The target was a GNAT family N-acetyltransferase.

Target sequence: MAALSFSPLRFSPQEIAEVVDLYTSNPEYCRAAGEYDPEDIRADRVEADLREESGTEGCEVLLARDARRQLVGLLCLLDRHPTDGQPWIGLLMVHGNSHRKGIGRLLANLVEERFRSEGRDGIRLAVLENNPAALAFWSSLGWQEIDRRADRQHGRPCIVMHKQLT

Starting antibody Fv, numbered sequentially along each chain: VH: EVQLVQSGAEVKKPGSSVKVSCKASGGSFRNVEFSWVRQAPGQGLEWMGAIVPETGVPNYAQKFQGRVTITADESTSTAYMELSSLRSEDTAVYYCARQPVYSNVLIYWGQGTLVTVSS VL: NFMLTQPHSVSESPGKTVTISCTRSSGRIDRENVQWYQQRPGSAPTTVIYEDNKRPSGVPDRFSGSIDSSSNSASLTISGLKTEDEADYYCQSAKLFSGILIFGGGTKLTVL

In silico complex, binder last:
């Protein structure tokens, strides 16, 4: 089992450079989401966006590192969504060099275990309809579609998924 | 057709409270959220907070936290906003508005309720 | 929280085109949907643009919305101005992930 550690993003220049590299290693996600140009990921834009996320009450931006301290993942977690009061995964991105190595499943399981241990009975996320690989990934982890709607950020068609935590 | 009908105008003393109702008719009361927005005379729109009737989960603007209570009664399709410790600067037209859950779009608006706070 | 800054007033002649700007002070304009509301004197607001650039049923196609990421702003454009377009216009966005809605200060459109 890979040993992963989580830490809050502290916005050092080195951390920002690592996060930019992580986004750059995920060009298909960037194209599907439309938030960044995959050929021009700007550090100042990424830093400003993550500072806004980190400054939102109940929102955490976490770095995931392997035993060699390499950045393998970036997570944005929301403790209580304003609409349903449930915890949400706002972002779970795995470094492109770590794809197909089970890191995404491991990160998802660790997040689920954290919220389960806090006594939460469910957890949610949205996947973009234009990203069927993400839908397949979360479905394979036992997450179930509960709704389809436009997201609040950009009106993008998305699928709301839920996992019951026992 | 969705309609939002609000309670009538009120005149209040400073230090008192007001509770405005917003009855929804037409359309589904499921998968919706109700916002409250006020407008002081000659001023712009100011969001106060919202509630999801199905879950009873309120969300408040920080400015009104501690003075506003927003509730909903799913059985009567009615949302409520109560503002306490009224001051003269709370004189405004208070609107309810309806939005789909997970949406920031205020699609349907009530007619407004004038609340006047004067001594 | 952030501010949405609109011009206080704009005016233009019937048949012409006007653009009303909405500039976001912090955080990106393109990470939360922008709505536009029209309010005629004595009336409740109505939605003329939602989700940046979509029109509700019944709103004429001469109303359009756009986002300019480089200036961190949204715009409402009304072409073929009619005297009935004379109203106050408000943009609205939200604080990221919070469901907290923020309105712009409003713009009075006069059609001369």
């Amino acid at each position: 089992m890979a040993a992963l550690s989580f830490s809050p993003l502290r916005f050092s220049p080195q951390e920002i450079a690592e996060v930019v590299d992580l986004y750059t290693s995920n060009p298909e996600y960037c194209r599907a989401a439309g938030e960044y140009d995959p050929e021009d990921i700007r550090a100042d834009r990424v830093e400003a966006d993550l500072r806004e996320e980190s400054g939102t009450e109940g929102c955490e931006v976490l770095l995931a590192r392997d035993a060699r301290r390499q950045l393998v993942g970036l997570l944005c977690l929301l403790d209580r969504h304003p609409t349903d009061g449930q915890p949400w995964i706002g972002l779970l991105m795995v470094h492109g060099n770590s794809h197909r190595k089970g890191i995404g499943r491991l990160l998802a399981n660790l997040v689920e275990e954290r919220f389960r241990s806090e006594g939460r009975d469910g957890i949610r996320l949205a996947v973009l309809e234009n990203n069927p690989a993400a839908l397949a990934f979360w479905s394979s982890l036992g997450w179930q579609e509960i709704d389809r709607r436009a997201d609040r950020q950009h009106g993008r068609p998305c699928i709301v998924m839920h996992k019951q935590l026992t | 057709e969705v309609q939002l009908v609000q309670s009538g105008a009120e005149v209040k003393k400073p230090g008192s409270s007001v509770k405005v109702s917003c009855k929804a008719s037409g359309g589904s009361f499921r998968n919706v959220e109700f916002s409250w927005v006020r407008q002081a005379p000659g001023q712009g729109l100011e969001w106060m907070g919202a509630i999801v009737p199905e879950t009873g989960v309120p969300n408040y603007a920080q400015k009104f936290q501690g003075r506003v209570t927003i509730t909903a009664d799913e059985s009567t399709s009615t949302a409520y906003m109560e503002l306490s410790s009224l001051r003269s600067e709370d004189t405004a037209v208070y609107y309810c508005a309806r939005q789909p859950v997970y949406s920031n779009v205020l699609i349907y608006w009530g007619q407004g309720t004038l609340v006047t706070v004067s001594s | 929280n952030f501010m949405l800054t609109q011009p206080h007033s704009v005016s233009e002649s019937p048949g012409k085109t006007v653009t009303i700007s909405c500039t976001r002070s912090s955080g990106r304009i393109d990470r939360e949907n922008v709505q536009w509301y029209q309010q005629r004197p004595g009336s409740a607001p109505t939605t003329v643009i939602y989700e940046d650039n979509k029109r509700p049923s019944g709103v004429p196609d001469r109303f359009s919305g756009s986002i300019d990421s480089s200036s961190n702003s949204a715009s409402l454009t009304i072409s073929g101005l009619k005297t009935e377009d004379e109203a106050d216009y408000y943009c609205q966005s939200a604080k990221l992930f919070s469901g907290i809605l923020i309105f712009g200060g409003g713009t009075k459109l006069t059609v001369l």

All structures and binding changes described here were predicted by a computational model, not observed in experiments.

The first design made the replacement F97R in light-chain CDR-L3, where Phe97 had rested against target Glu53 and Cys59. It ranked about level with the start, which remained the running best. Arg97 kept both contacts and added a salt bridge to Glu53, but light-chain Arg31 stopped packing on that glutamate and a backbone hydrogen bond to target Thr56 disappeared. Gains and losses may have cancelled.

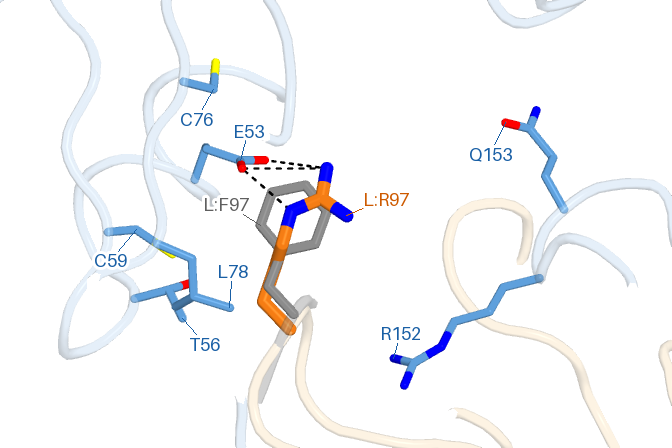
Light-chain F97R near target Glu53, Thr56 and Cys59, with the old side chain gray, the new one orange and target residues blue. Only one of the repeated predictions is pictured each time, with dashes for its possible hydrogen bonds; the text follows the consensus of the predictions, so the two can differ.

Heavy-chain T55V changed a CDR-H2 threonine that only grazed target Thr83. The replacement was predicted to impair binding and was dropped. Val55 lay against target Asp84, so a nonpolar group may have been a poor substitute for a hydroxyl beside this polar loop.

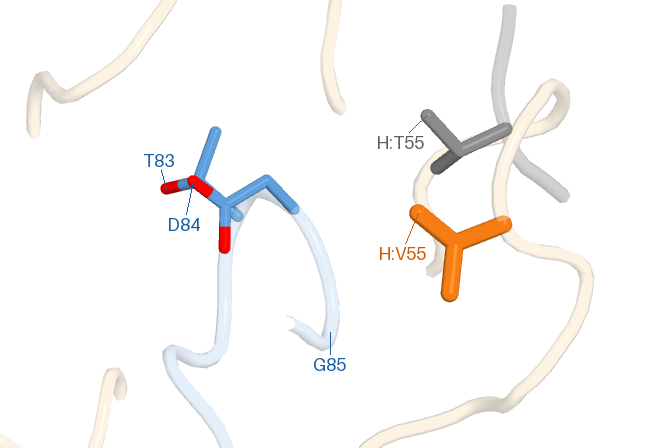
Heavy-chain T55V beside target Thr83, Asp84 and Gly85.

The next design combined light-chain L96G and F97R. In CDR-L3, Leu96 had leaned on the target's helical Glu52 and Glu53 and hydrogen-bonded through its backbone to Thr56, while Phe97 touched target Glu53 and Cys59. The pair ranked higher and became the running best. The Gly96 backbone bonded to target Glu52, and Arg97 formed a salt bridge with target Glu53 and a hydrogen bond to the Gly90 backbone. Heavy-chain Glu33 also paired with target Arg152. Since F97R alone had made little difference, removing the leucine probably mattered, perhaps by letting the loop settle against the helix.

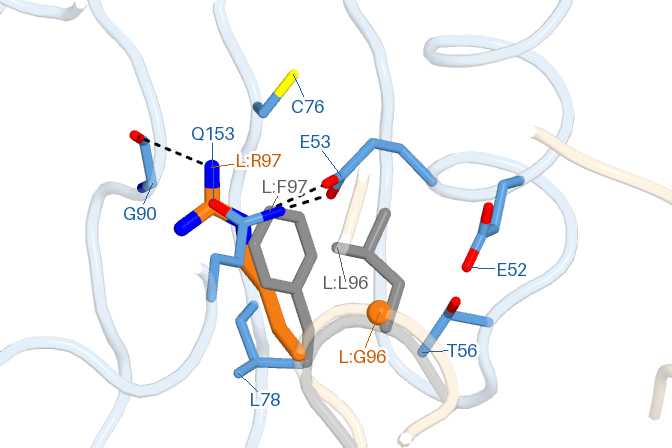
Light-chain L96G and F97R with target Glu52, Glu53, Thr56 and Gly90.

Heavy-chain Y102H was then paired with light-chain R97F. Tyr102, in CDR-H3, had contacted target His81, Thr83, Trp88, Arg149 and Val160, while Arg97 held target Glu53 and Gly90. The calculation showed no clear preference, and the running best stood. His102 touched only Thr83 and Arg149 but hydrogen-bonded to the latter, and Phe97 lay against target Glu53, Leu78 and Gly90. Each position may have traded evenly between packing and polar bonds, though opposing effects could not be excluded.

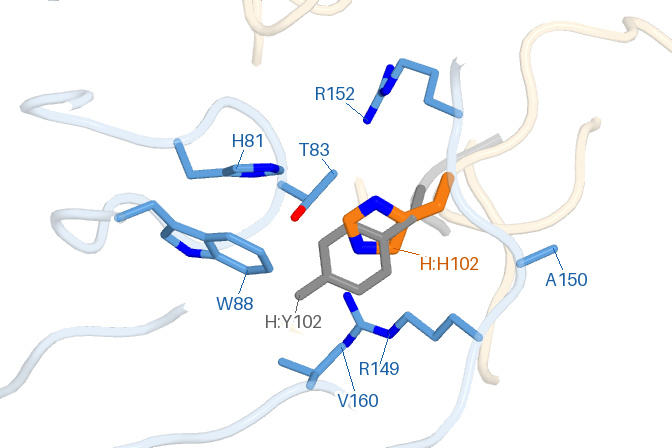
Heavy-chain Y102H among target His81, Thr83, Trp88 and Arg149.

Light-chain N33S shortened a CDR-L1 residue that sat against target His154 and shared a backbone hydrogen bond with Gln153. This design ranked far lower and was set aside. Ser33 kept that bond and added one to the backbone of target Arg152, but no longer packed on His154. Neighboring light-chain Glu32 also lost its hold on Gln153. Asparagine's extra reach probably helped seat CDR-L1 on this target loop.

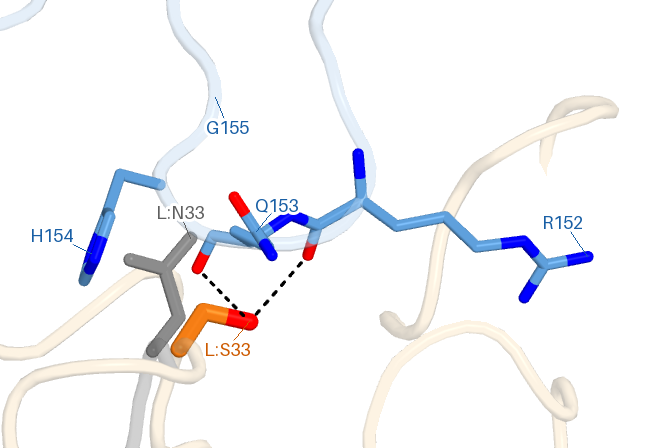
Light-chain N33S alongside target Arg152, Gln153 and His154.

Light-chain E32N replaced that neighboring glutamate, which in the running best touched and hydrogen-bonded to target Gln153 while lying near target Glu52. The design was predicted to bind more tightly and became the running best. Asn32 still rested on Gln153, and light-chain Arg31 gained a salt bridge to Glu52 and a backbone hydrogen bond to Gln153. Removing a negative charge beside the acidic helix likely relieved enough repulsion to outweigh the glutamate's lost hydrogen bond.

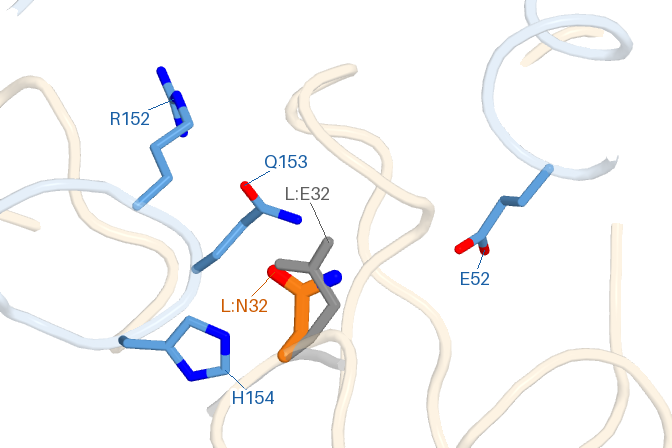
Light-chain E32N with target Glu52, Gln153 and His154.

Light-chain D30G removed a CDR-L1 side chain that formed a salt bridge with target Arg45. Predicted binding was essentially unchanged, so Asp30 stayed. Gly30 merely brushed target His154, and the bridge between light-chain Arg31 and target Glu52 was lost too. These ion pairs apparently contributed little overall.

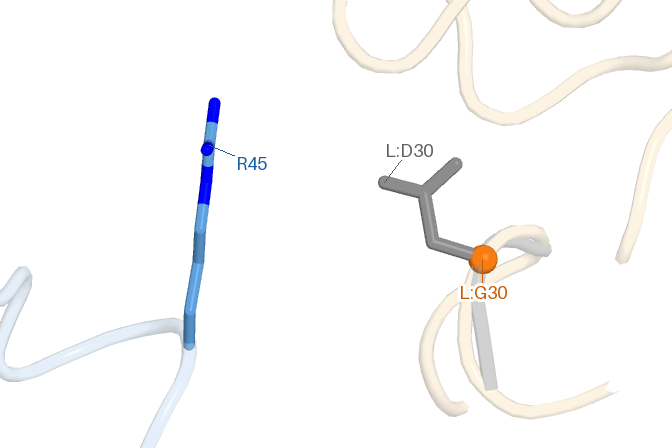
Light-chain D30G near target Arg45.

Light-chain D30S exchanged the same aspartate, the partner of target Arg45, for a small polar residue. It ranked alongside the running best and was not adopted. Like glycine, serine made only glancing contact with target His154, and the same two salt bridges vanished. Ion pairs can be worth little when water competes for the charges, which might have applied here.

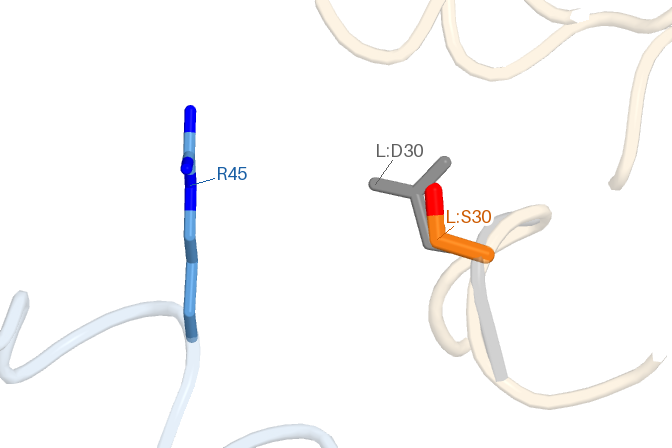
Light-chain D30S near target Arg45.

Another design joined heavy-chain V57N to light-chain R97Y. Val57, in CDR-H2, had covered target Thr83, Asp84 and Gly85, and Arg97 had bonded to target Glu53 and Gly90. The combination underperformed in silico, and neither replacement was kept. Asn57 hydrogen-bonded to target Arg80 and the backbones of His81 and Pro82, while Tyr97 pressed against target Glu53, Gly90 and Gln153 without arginine's polar bonds. The new hydrogen bonds may not have repaid the cost of burying polar groups, but neither replacement could be blamed individually.

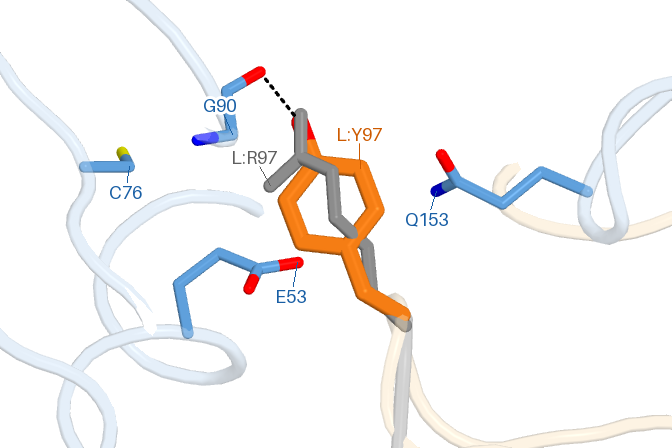
Light-chain R97Y among target Glu53, Gly90 and Gln153.

Heavy-chain Y102D put a short acid in place of the CDR-H3 ring that touched target His81, Thr83, Trp88 and Arg149. It was favored by the calculation and carried forward as the running best. Asp102 gave up His81 and Trp88 but formed salt bridges with both target Arg149 and Arg152. Matching the charge of this basic patch seemed more valuable than broad aromatic contact.

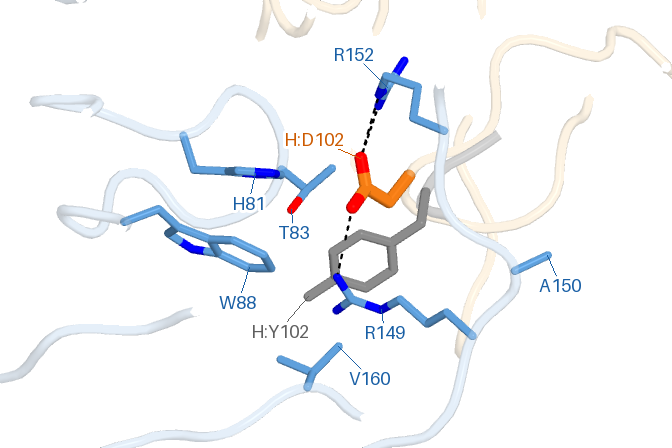
Heavy-chain Y102D with target Thr83, Trp88, Arg149 and Arg152.

Heavy-chain N31T altered a CDR-H1 residue that scarcely reached target Asp147. The ranking hardly moved, and the running best was retained. Thr31 made no lasting contact with the target, consistent with a position too peripheral to matter much.

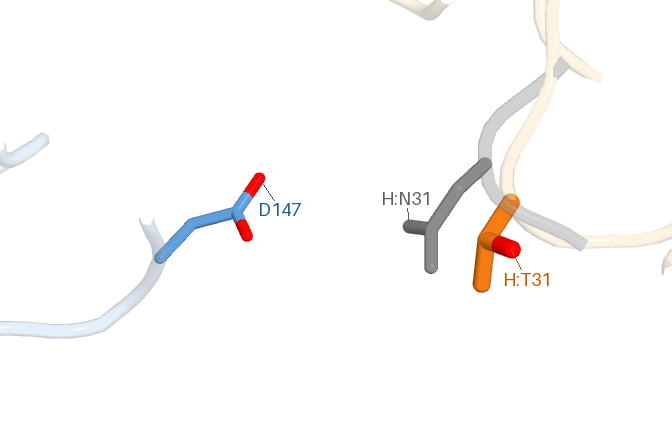
Heavy-chain N31T near target Asp147.

Light-chain G96D added a side chain where glycine had offered only a backbone hydrogen bond to target Glu52. The design performed about equally in silico, so Gly96 remained. Asp96 preserved that bond, contacted target Glu52 and Glu53, and hydrogen-bonded to Gln153. Repulsion from the two glutamates plausibly offset these gains.

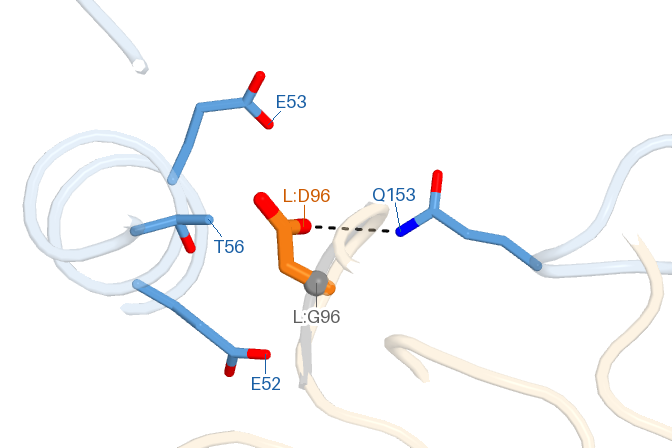
Light-chain G96D beside target Glu52, Glu53 and Gln153.

Heavy-chain D102H was combined with light-chain N33S. Asp102 had bridged target Arg149 and Arg152, and Asn33 had engaged target Gln153 and His154. The design was predicted to bind more weakly and was discarded. His102 hydrogen-bonded to target His81 and the Ala150 backbone but made neither salt bridge, while Ser33 lost the contacts with His154. The earlier single replacements suggested that both losses could have contributed, although this design did not separate them.

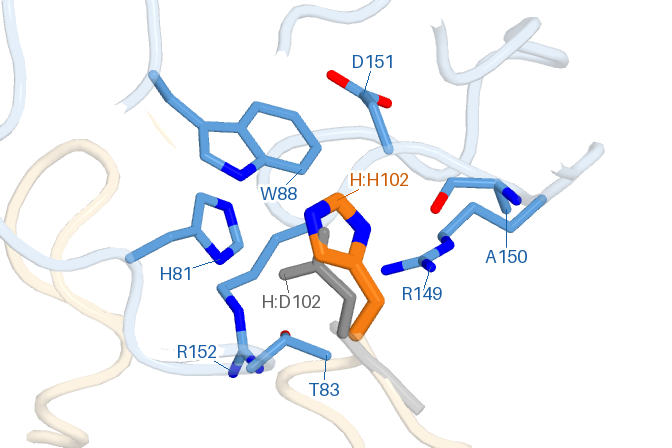
Heavy-chain D102H among target His81, Arg149, Ala150 and Arg152.

Light-chain G96R placed a long, basic side chain at the glycine whose backbone bonded to target Glu52. It was disfavored by the calculation, leaving the running best unchanged. Arg96 formed a salt bridge with target Glu53, but light-chain Arg31 lost its own bridge to that residue, and heavy-chain Glu33 lost its bridge to target Arg152. The new arginine probably competed for an occupied partner and, like leucine, brought too much bulk.

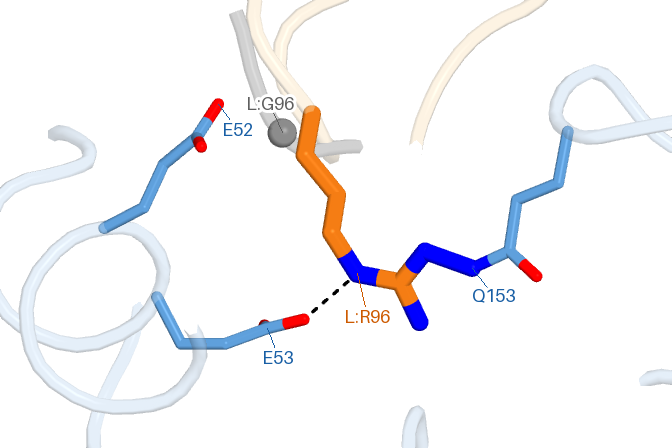
Light-chain G96R beside target Glu52, Glu53 and Gln153.

The best design overall carried heavy-chain Y102D with light-chain E32N, L96G and F97R. It ranked far higher than the start, and its interface was predicted with confidence.

Final design: VH: EVQLVQSGAEVKKPGSSVKVSCKASGGSFRNVEFSWVRQAPGQGLEWMGAIVPETGVPNYAQKFQGRVTITADESTSTAYMELSSLRSEDTAVYYCARQPVDSNVLIYWGQGTLVTVSS VL: NFMLTQPHSVSESPGKTVTISCTRSSGRIDRNNVQWYQQRPGSAPTTVIYEDNKRPSGVPDRFSGSIDSSSNSASLTISGLKTEDEADYYCQSAKGRSGILIFGGGTKLTVL

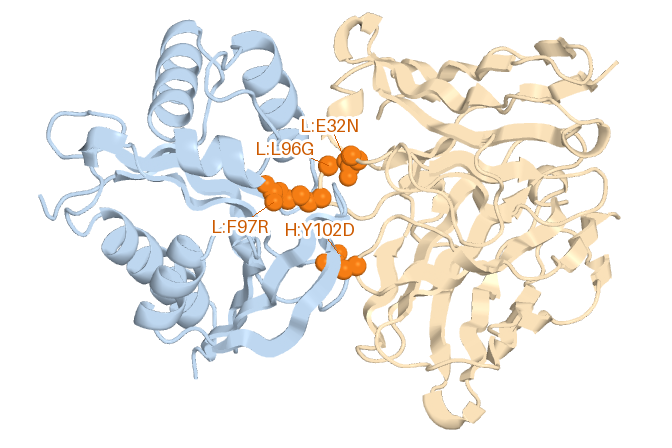
The final complex, with the target pale blue, the binder pale orange and side chains that differ from the start as orange spheres.

Overall, the predictions favored a binder that matched two oppositely charged target patches. Target Arg149 and Arg152 were best met by a short acid at heavy-chain position 102, accompanied by heavy-chain Glu33 and Asn104. The target helix bearing Asp49, Glu52 and Glu53 suited light-chain Arg24, Arg28 and Arg31, with neutral asparagine at light-chain position 32. Light-chain position 96 did best with a small residue, glycine or aspartate, while position 97 accepted arginine or phenylalanine. Along the target's loops, the calculation preferred light-chain Asn33 against His154 and polar heavy-chain Thr55 beside Thr83 and Asp84. Light-chain position 30 and heavy-chain position 31 tolerated the replacements tried.

The predictions argued most strongly against serine at light-chain position 33. They also disfavored glutamate at light-chain 32, bulky leucine or arginine at light-chain 96, valine at heavy-chain 55, and the pairing of heavy-chain Asn57 with light-chain Tyr97.